# Mutations in a minibinder against a MULE transposase domain

The target was the MULE transposase domain-containing protein from Acereae.

Target sequence: MDPRFFFRYTILEDGSLGNLFWSDAMSRCDYRYFGDVISFDSTYRTNSYHRPLVIFVGVNNHTKTTIFGFGLLVDETVDTYTWILQTFLQAIHGKCPISVVTDGDKAMSKAIRLVMPTAVRRLCSWHLERNVQTNVGDSGFTQAYTHLMLTYMTELEFESEWLKVIDRFGLQHNE

Starting binder sequence: RRRRLRRFLRRLRREFREPLRRIASFFRKRGQAPLADKMVRSFGEVLDIIAENAESGKDFYFPQ

Folding the sequences together gives this model.
Amino acid sequence: MDPRFFFRYTILEDGSLGNLFWSDAMSRCDYRYFGDVISFDSTYRTNSYHRPLVIFVGVNNHTKTTIFGFGLLVDETVDTYTWILQTFLQAIHGKCPISVVTDGDKAMSKAIRLVMPTAVRRLCSWHLERNVQTNVGDSGFTQAYTHLMLTYMTELEFESEWLKVIDRFGLQHNE
Amino acid sequence: RRRRLRRFLRRLRREFREPLRRIASFFRKRGQAPLADKMVRSFGEVLDIIAENAESGKDFYFPQ
Repeated sequence: MDPRFFFRYTILEDGSLGNLFWSDAMSRCDYRYFGDVISFDSTYRTNSYHRPLVIFVGVNNHTKTTIFGFGLLVDETVDTYTWILQTFLQAIHGKCPISVVTDGDKAMSKAIRLVMPTAVRRLCSWHLERNVQTNVGDSGFTQAYTHLMLTYMTELEFESEWLKVIDRFGLQHNE
Repeated sequence: RRRRLRRFLRRLRREFREPLRRIASFFRKRGQAPLADKMVRSFGEVLDIIAENAESGKDFYFPQ
């Protein structure tokens, strides 16, 4: 057991596992270098307990996916998302990201505003059919994506620029 | 209560095997086998730690 393996969990009144977060030391170390833009994705719900599996994800300096932490949640409420985001910040010593990329989930969006008020929340189409890091696999796409997520702009400007990226890399079928 | 938690964790590990394998397979196909292996291994490790803490009666242990 690595003593720098970070984890937090809750126990429900019936004695079963509640919320769970975990991250190893390397993941937390990687966050220091690559954590300016993170993706928070809860699309892995296909289990008999109907519990979301969430992954905190970024891109490293080799244009490859890196993971900052994992969560297993009891539900998709604001309170549960608040817990997982607060726990994530504890694991990374309070270093808030510059941008957080999510889908349009209202509870997740509210939790981000509550816990990470300084982070810019970006909604992007890659959550519609695709994981941001994988189906393109192109360093040019990753560079354009990272630049766009770090560039200061309005929501309308972002949506316009995002559509240009989708068109440039031929991703219209992944909507 | 502690027995119920350990029993729940064994069921949880079993039920998440297939979902985790699908996600890991996705990363392996993209040339990220070490990441896929970390996902699968760390899930098992964290559940083992929780079960061990419940058996010993100890609270969470958190590195700073």

All structures and outcomes below were computed, and none was confirmed by experiment.

## 1. L12I/F60Q

With L12I/F60Q, predicted binding was essentially unchanged. In the binder's first helix, isoleucine met target Y49 and L72 just as leucine had. Loop residue F60 had rested on target F7 and Y9, whereas glutamine found no lasting partner, suggesting that this aromatic contact was dispensable. The starting design remained the running best.

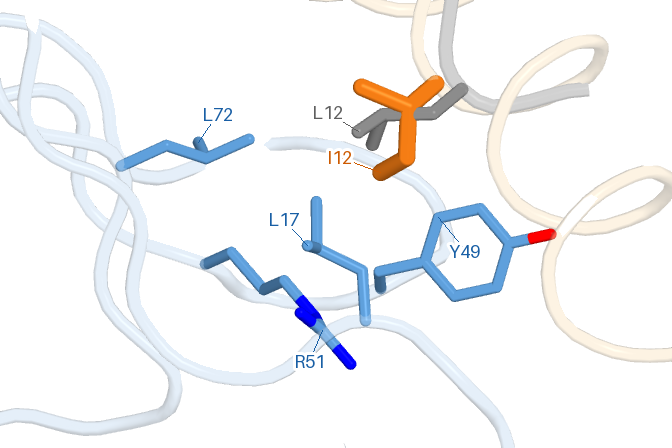
L12I with target L17, Y49, R51 and L72; the old side chain is gray, the new one orange and the target's residues blue. Only one of the repeated predictions is pictured each time, with dashes for its possible hydrogen bonds; the discussion ignores those that don't recur across predictions.

## 2. L5Q/F16Y

Against the running best, the predicted binding of L5Q/F16Y was judged far worse. Binder L5 had lain against target I11 and L17, and binder F16 against target N47 and L72. The mutant could not be placed reliably. A polar amide at position 5 may have suited its hydrophobic neighbours poorly, although the added hydroxyl at 16 could also have contributed.

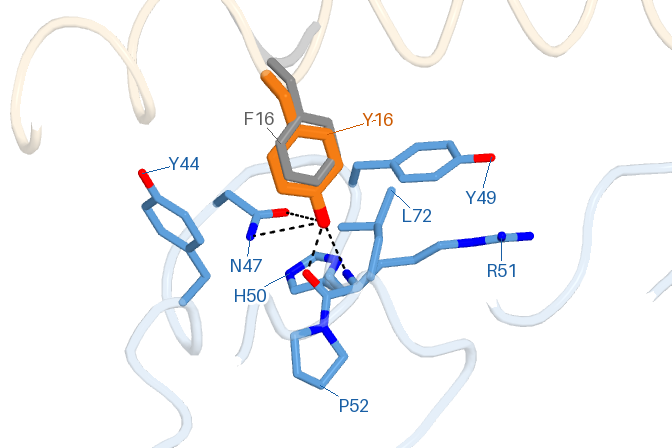
F16Y with target Y44, N47, Y49 and L72.

## 3. L9F/F27L/L47M

Once L9F/F27L/L47M was made, the binder was expected to grip far more loosely than the running best. Its L9 had touched target L17, its F27 had touched target T65, and its L47 had only grazed target L20. No dependable pose emerged. All three positions stayed hydrophobic, so side-chain shape may have mattered.

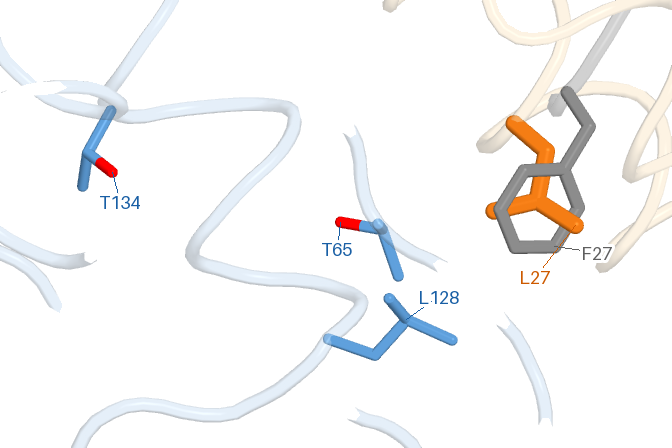
F27L with target T65, L128 and T134.

## 4. R30Q/S42W

R30Q/S42W was predicted to weaken binding. Binder R30 had contacted target T134 and hydrogen-bonded to N135; the shorter glutamine only brushed target K64. In the binder's second helix, S42 had touched target F5 and hydrogen-bonded to W22. Tryptophan spread over target M1, D2, F5 and D24 but lacked that bond, and binder K38 lost its bond to target S27. The added bulk apparently did not repay the lost polar contacts.

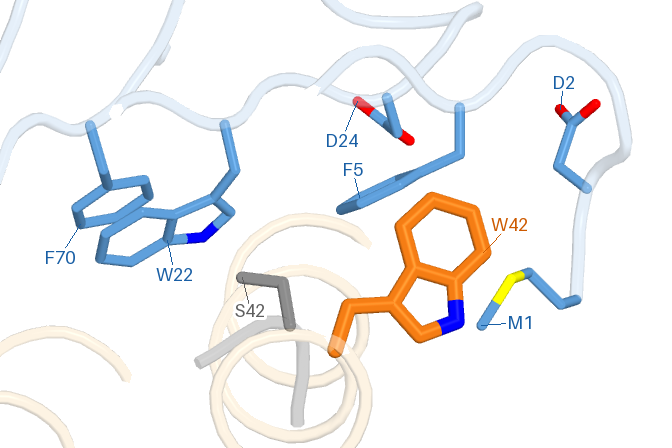
S42W with target M1, D2, F5, W22 and D24.

## 5. F16Q/K38R/M39T

The modelled binding of F16Q/K38R/M39T was judged better, and this mutant became the running best. At binder position 38, arginine preserved lysine's salt bridge with target D24 and hydrogen bond to S27, while also reaching M26. The smaller T39 still met target F70, and binder Q16 retained the contact with target L72. Arginine's reach and broad charged group offered a plausible explanation, but no mutation was tested alone.

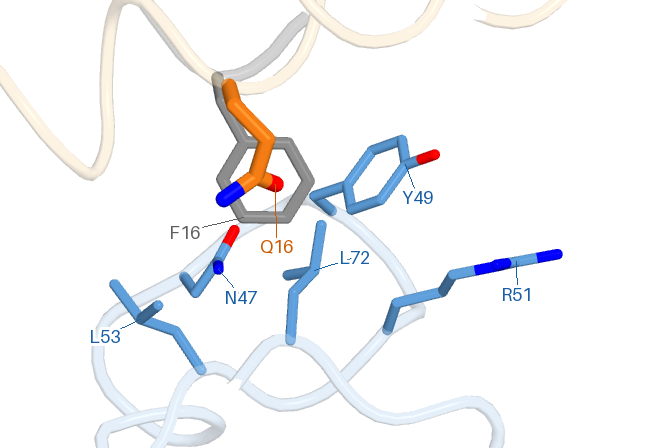
F16Q with target N47, Y49 and L72.

## 6. I23K/R30K

With I23K/R30K, the predicted grip was far looser than that of the running best, and the binder's position became uncertain. Binder I23 had lightly touched target L53 and I55, while binder R30 had skimmed target K64, N135 and V136. Such faint contacts explained little, though placing a charge beside the hydrophobic L53 and I55 may have been costly.

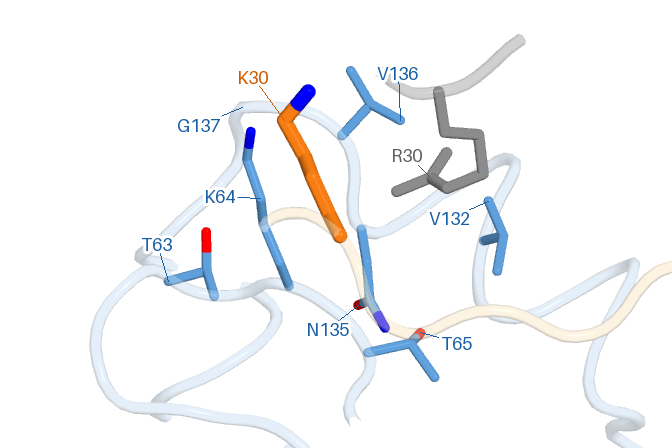
R30K with target K64, N135 and V136, the mutant overlaid on the earlier design's pose.

## 7. R30N/F43Y

R30N/F43Y was expected to compromise binding severely. The mutations shortened the lightly engaged binder R30 and added a hydroxyl to binder F43, which had rested against target W22. A hydroxyl buried without a partner is generally unfavourable, but with no trustworthy model of the complex, the cause stayed open.

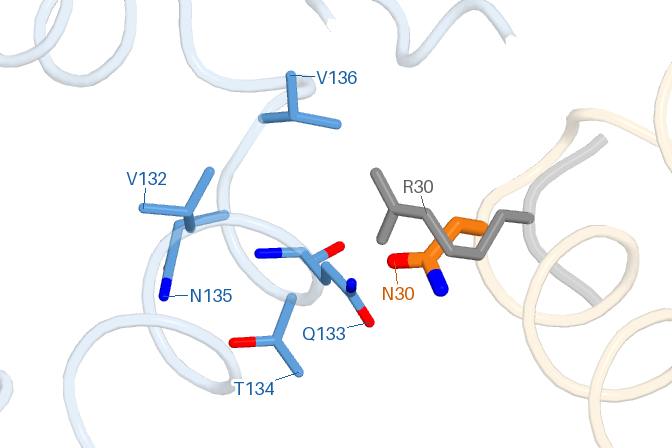
R30N with target Q133, T134, N135 and V136.

## 8. R38H/Q64H

R38H/Q64H was judged worse than the running best in predicted binding. The shorter, largely neutral histidine at binder position 38 hydrogen-bonded to target D24, but gave up the salt bridge and the contacts with M26 and S27. Binder position 64 had no persistent partner in either form, so the loss probably arose at 38.

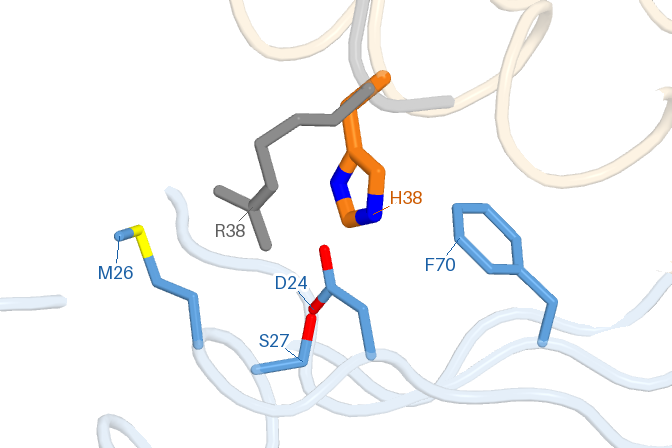
R38H with target D24, M26 and S27.

## 9. L5I/L12F

After L5I/L12F, the binder was expected to hold the target far more loosely, and its placement was unreliable. Its L5 had fitted against target I11 and L17, and its L12 against target Y49 and L72. Isoleucine had seemed acceptable at 12, so the larger ring may have crowded that site; the altered branching at 5 was another candidate.

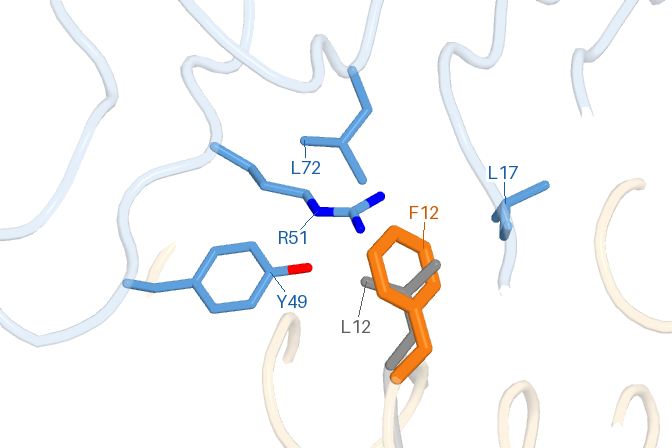
L12F with target L17, Y49, R51 and L72.

## 10. F43I/F60V

F43I/F60V was predicted to reduce binding greatly. Binder I43 still touched target W22, and V60 met target Y9, which F60 had by then only grazed. These contacts did not account for the decline. Since replacing F60 had earlier appeared harmless, suspicion fell on the loss of the aromatic ring beside target W22.

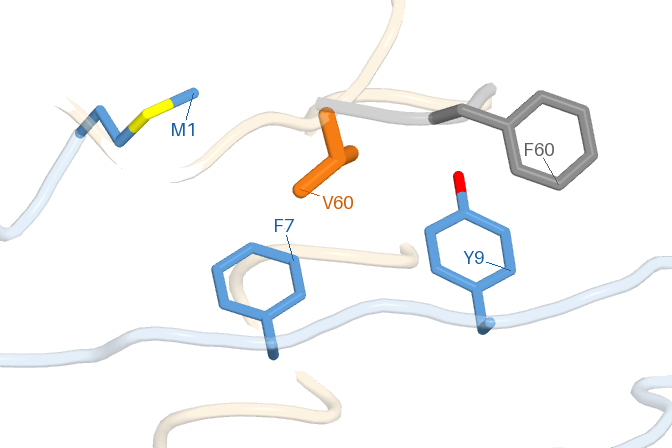
F60V with target M1, F7 and Y9, the old binder overlaid on the new pose.

## 11. E15I/Q32H/Y61H

The computed binding of E15I/Q32H/Y61H was judged far worse, and no credible pose was obtained. Binder E15 had leaned on target Y49. Binder Q32, in the loop between the helices, had touched target K64 and hydrogen-bonded to the T65 backbone, a geometry histidine might not reproduce. Binder Y61 had lacked a stable contact, making the other two mutations likelier causes.

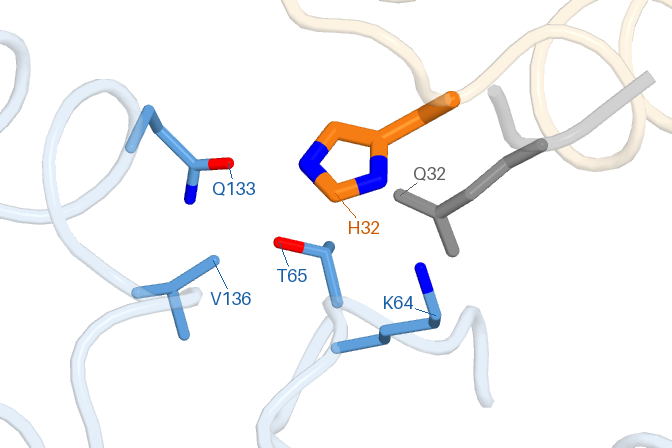
Q32H with target K64, T65, Q133 and V136.

## 12. I49T/P63Y

With I49T/P63Y, the binder was predicted to grip more tightly, and the mutant became the running best. Binder I49 had contacted target M1, F5 and F7; the smaller threonine kept M1 and F7. Binder position 63 had no regular partner before or after. Elsewhere, binder R1 reached target G15, binder F26 met target Q133, and binder R30 hydrogen-bonded to the Q133 backbone. These distant gains suggested a subtle reseating, attributable to neither mutation alone.

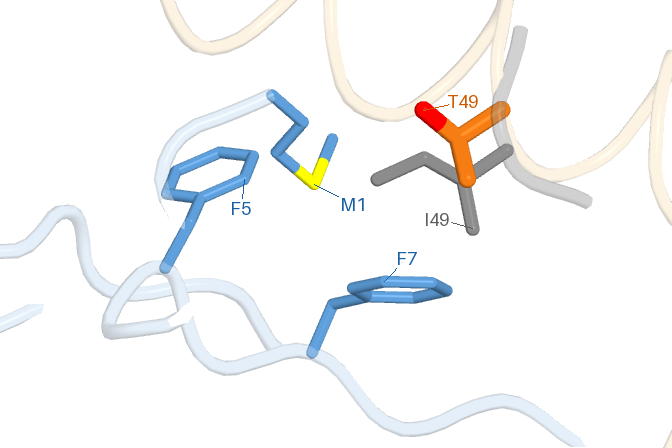
I49T with target M1, F5 and F7.

## 13. E15D/S42T

E15D/S42T was expected to impair binding. Binder E15 had touched target N47 and hydrogen-bonded to both the side chain and backbone of S48. Aspartate, one methylene shorter, merely brushed target H50. Binder T42 kept serine's contact with target F5 and bond to W22, so lost reach at 15 seemed the likelier cause.

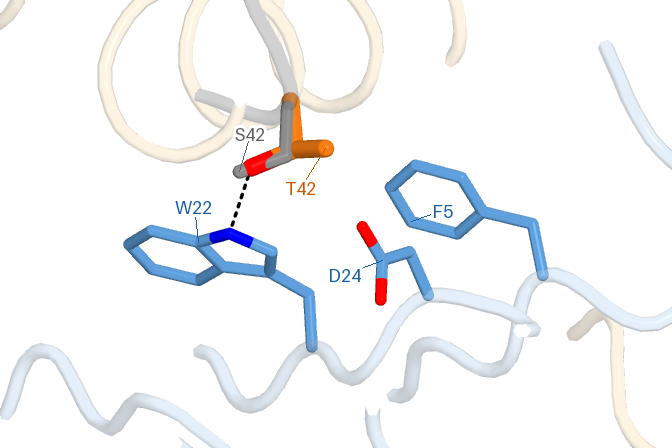
S42T with target F5, W22 and D24.

## 14. S42T/T49L/I50V

S42T/T49L/I50V was judged far worse in predicted binding, and the binder adopted a different pose. Its positions 42, 49 and 50 left the target patch formed by M1, F5, F7, Y9 and W22. They instead met target R51 and L72, T46 and H50, and T43, respectively. Threonine at 42 had previously preserved the local contacts, so the reshaping at 49 and 50 may have unsettled the helix.

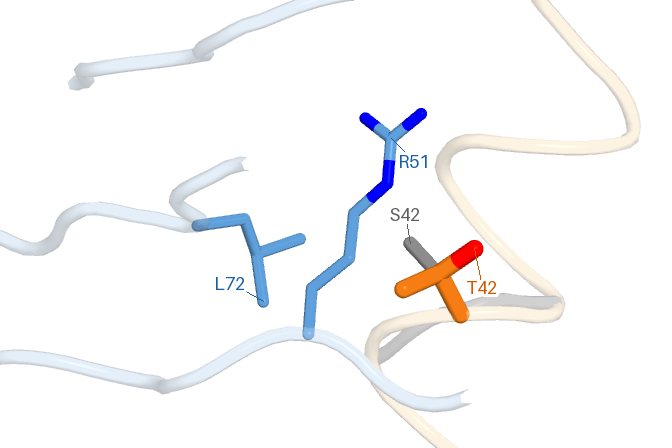
S42T with target R51 and L72, the old binder overlaid on the new pose.

## 15. V40I/V46A

Once V40I/V46A was introduced, the expected grip was far looser than that of the running best. Binder V46 had nestled among target F5, F7, L20 and W22, whereas alanine reached only F5 and W22. Binder position 40 made no consistent contact with either side chain, pointing to an underfilled hydrophobic site at 46.

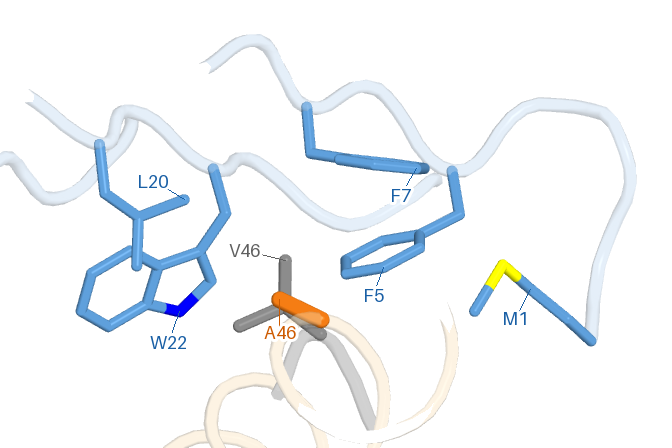
V46A with target F5, F7, L20 and W22.

## 16. L5R/F8Y/E45Y

L5R/F8Y/E45Y was predicted to weaken binding sharply. Binder R5 traded leucine's contacts with target I11 and L17 for a hydrogen bond to the G15 backbone. Binder Y8 retained target S16 and L17 and hydrogen-bonded to R51, but lost Y49. Binder Y45 engaged target M1 and F5 more fully than glutamate had. The new interactions apparently could not replace the first helix's hydrophobic packing.

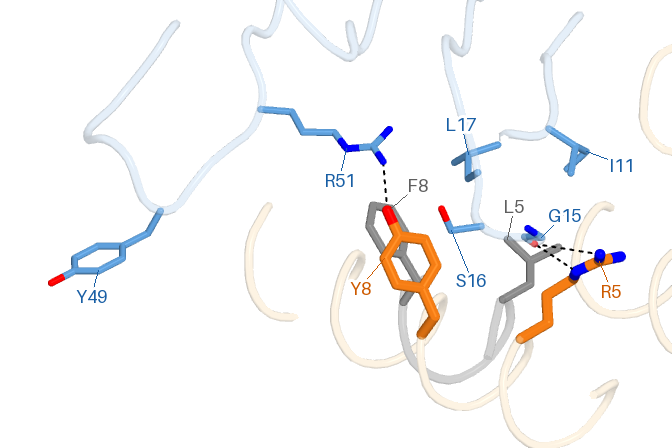
F8Y and L5R with target I11, G15, L17, Y49 and R51.

## 17. P19Q/V46Y/D59S

The modelled binding of P19Q/V46Y/D59S was judged far worse, with no well-defined pose. Binder P19 had contacted target Y44 and T46, and binder D59 had touched target Y9. Tyrosine was plausibly too large for the site that binder V46 occupied among target F5, F7, L20 and W22, although the other mutations could have contributed.

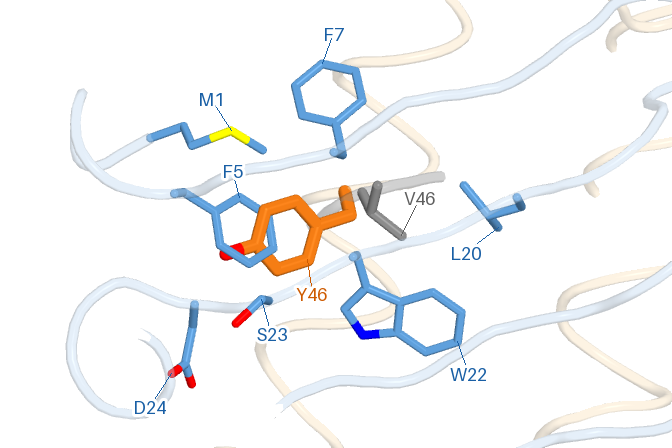
V46Y with target F5, F7, L20 and W22, the mutant overlaid on the earlier design's pose.

## 18. E45R/K58A

With E45R/K58A, the predicted grip was looser than that of the running best. Binder E45 had skimmed target M1 and F5, and arginine settled against F5; binder position 58 made no sustained contact in either form. Binder R1 lost target G15, and binder Q16 lost a hydrogen bond to target N47. The mutated residues' own contacts left the decline unexplained.

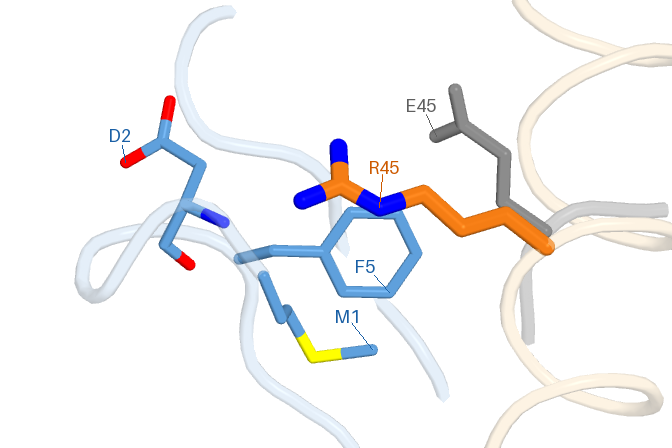
E45R with target M1, D2 and F5.

## The best design and what the target favoured

The best design combined F16Q/K38R/M39T with I49T/P63Y. Its interface was modelled with confidence, and its predicted binding was far better than that of the starting design.

Final binder sequence: RRRRLRRFLRRLRREQREPLRRIASFFRKRGQAPLADRTVRSFGEVLDTIAENAESGKDFYFYQ

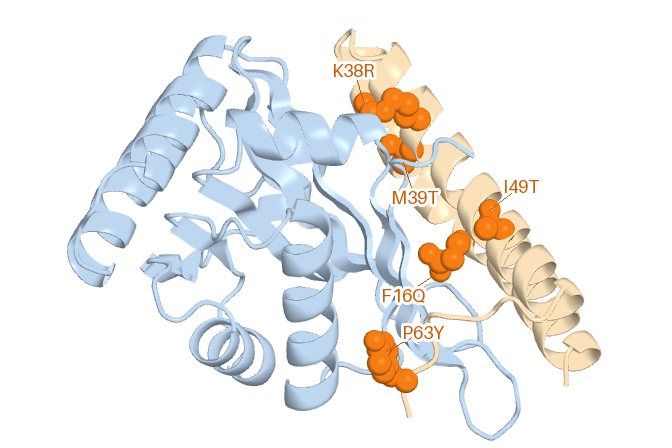
The final complex, with the target in pale blue, the binder in pale orange and side chains differing from the start as orange spheres.

The predictions favoured closely sized hydrophobic side chains on both binder helices, although mutations always came in groups and individual preferences were therefore inferred. On the first helix, L5 covered target I11 and L17, F8 lay between target L17 and Y49, and an aliphatic residue at 12 met target Y49 and L72. On the second, F43 rested against target W22, and V46 filled the site formed by target F5, F7, L20 and W22.

Polar positions appeared to need the right reach: glutamate at 15 for target S48, glutamine at 32 for the target T65 backbone, and arginine at 38 for target D24, M26 and S27. The best design also kept R30 near target Q133 and T134 and a small serine at 42 for target W22, while accommodating glutamine at 16 and threonine at 39 and 49.

The predictions argued against replacing L5 or F43, shrinking or greatly enlarging V46, shortening E15 or R38, and placing a charge at 23 or a bulky ring at 12 or 42.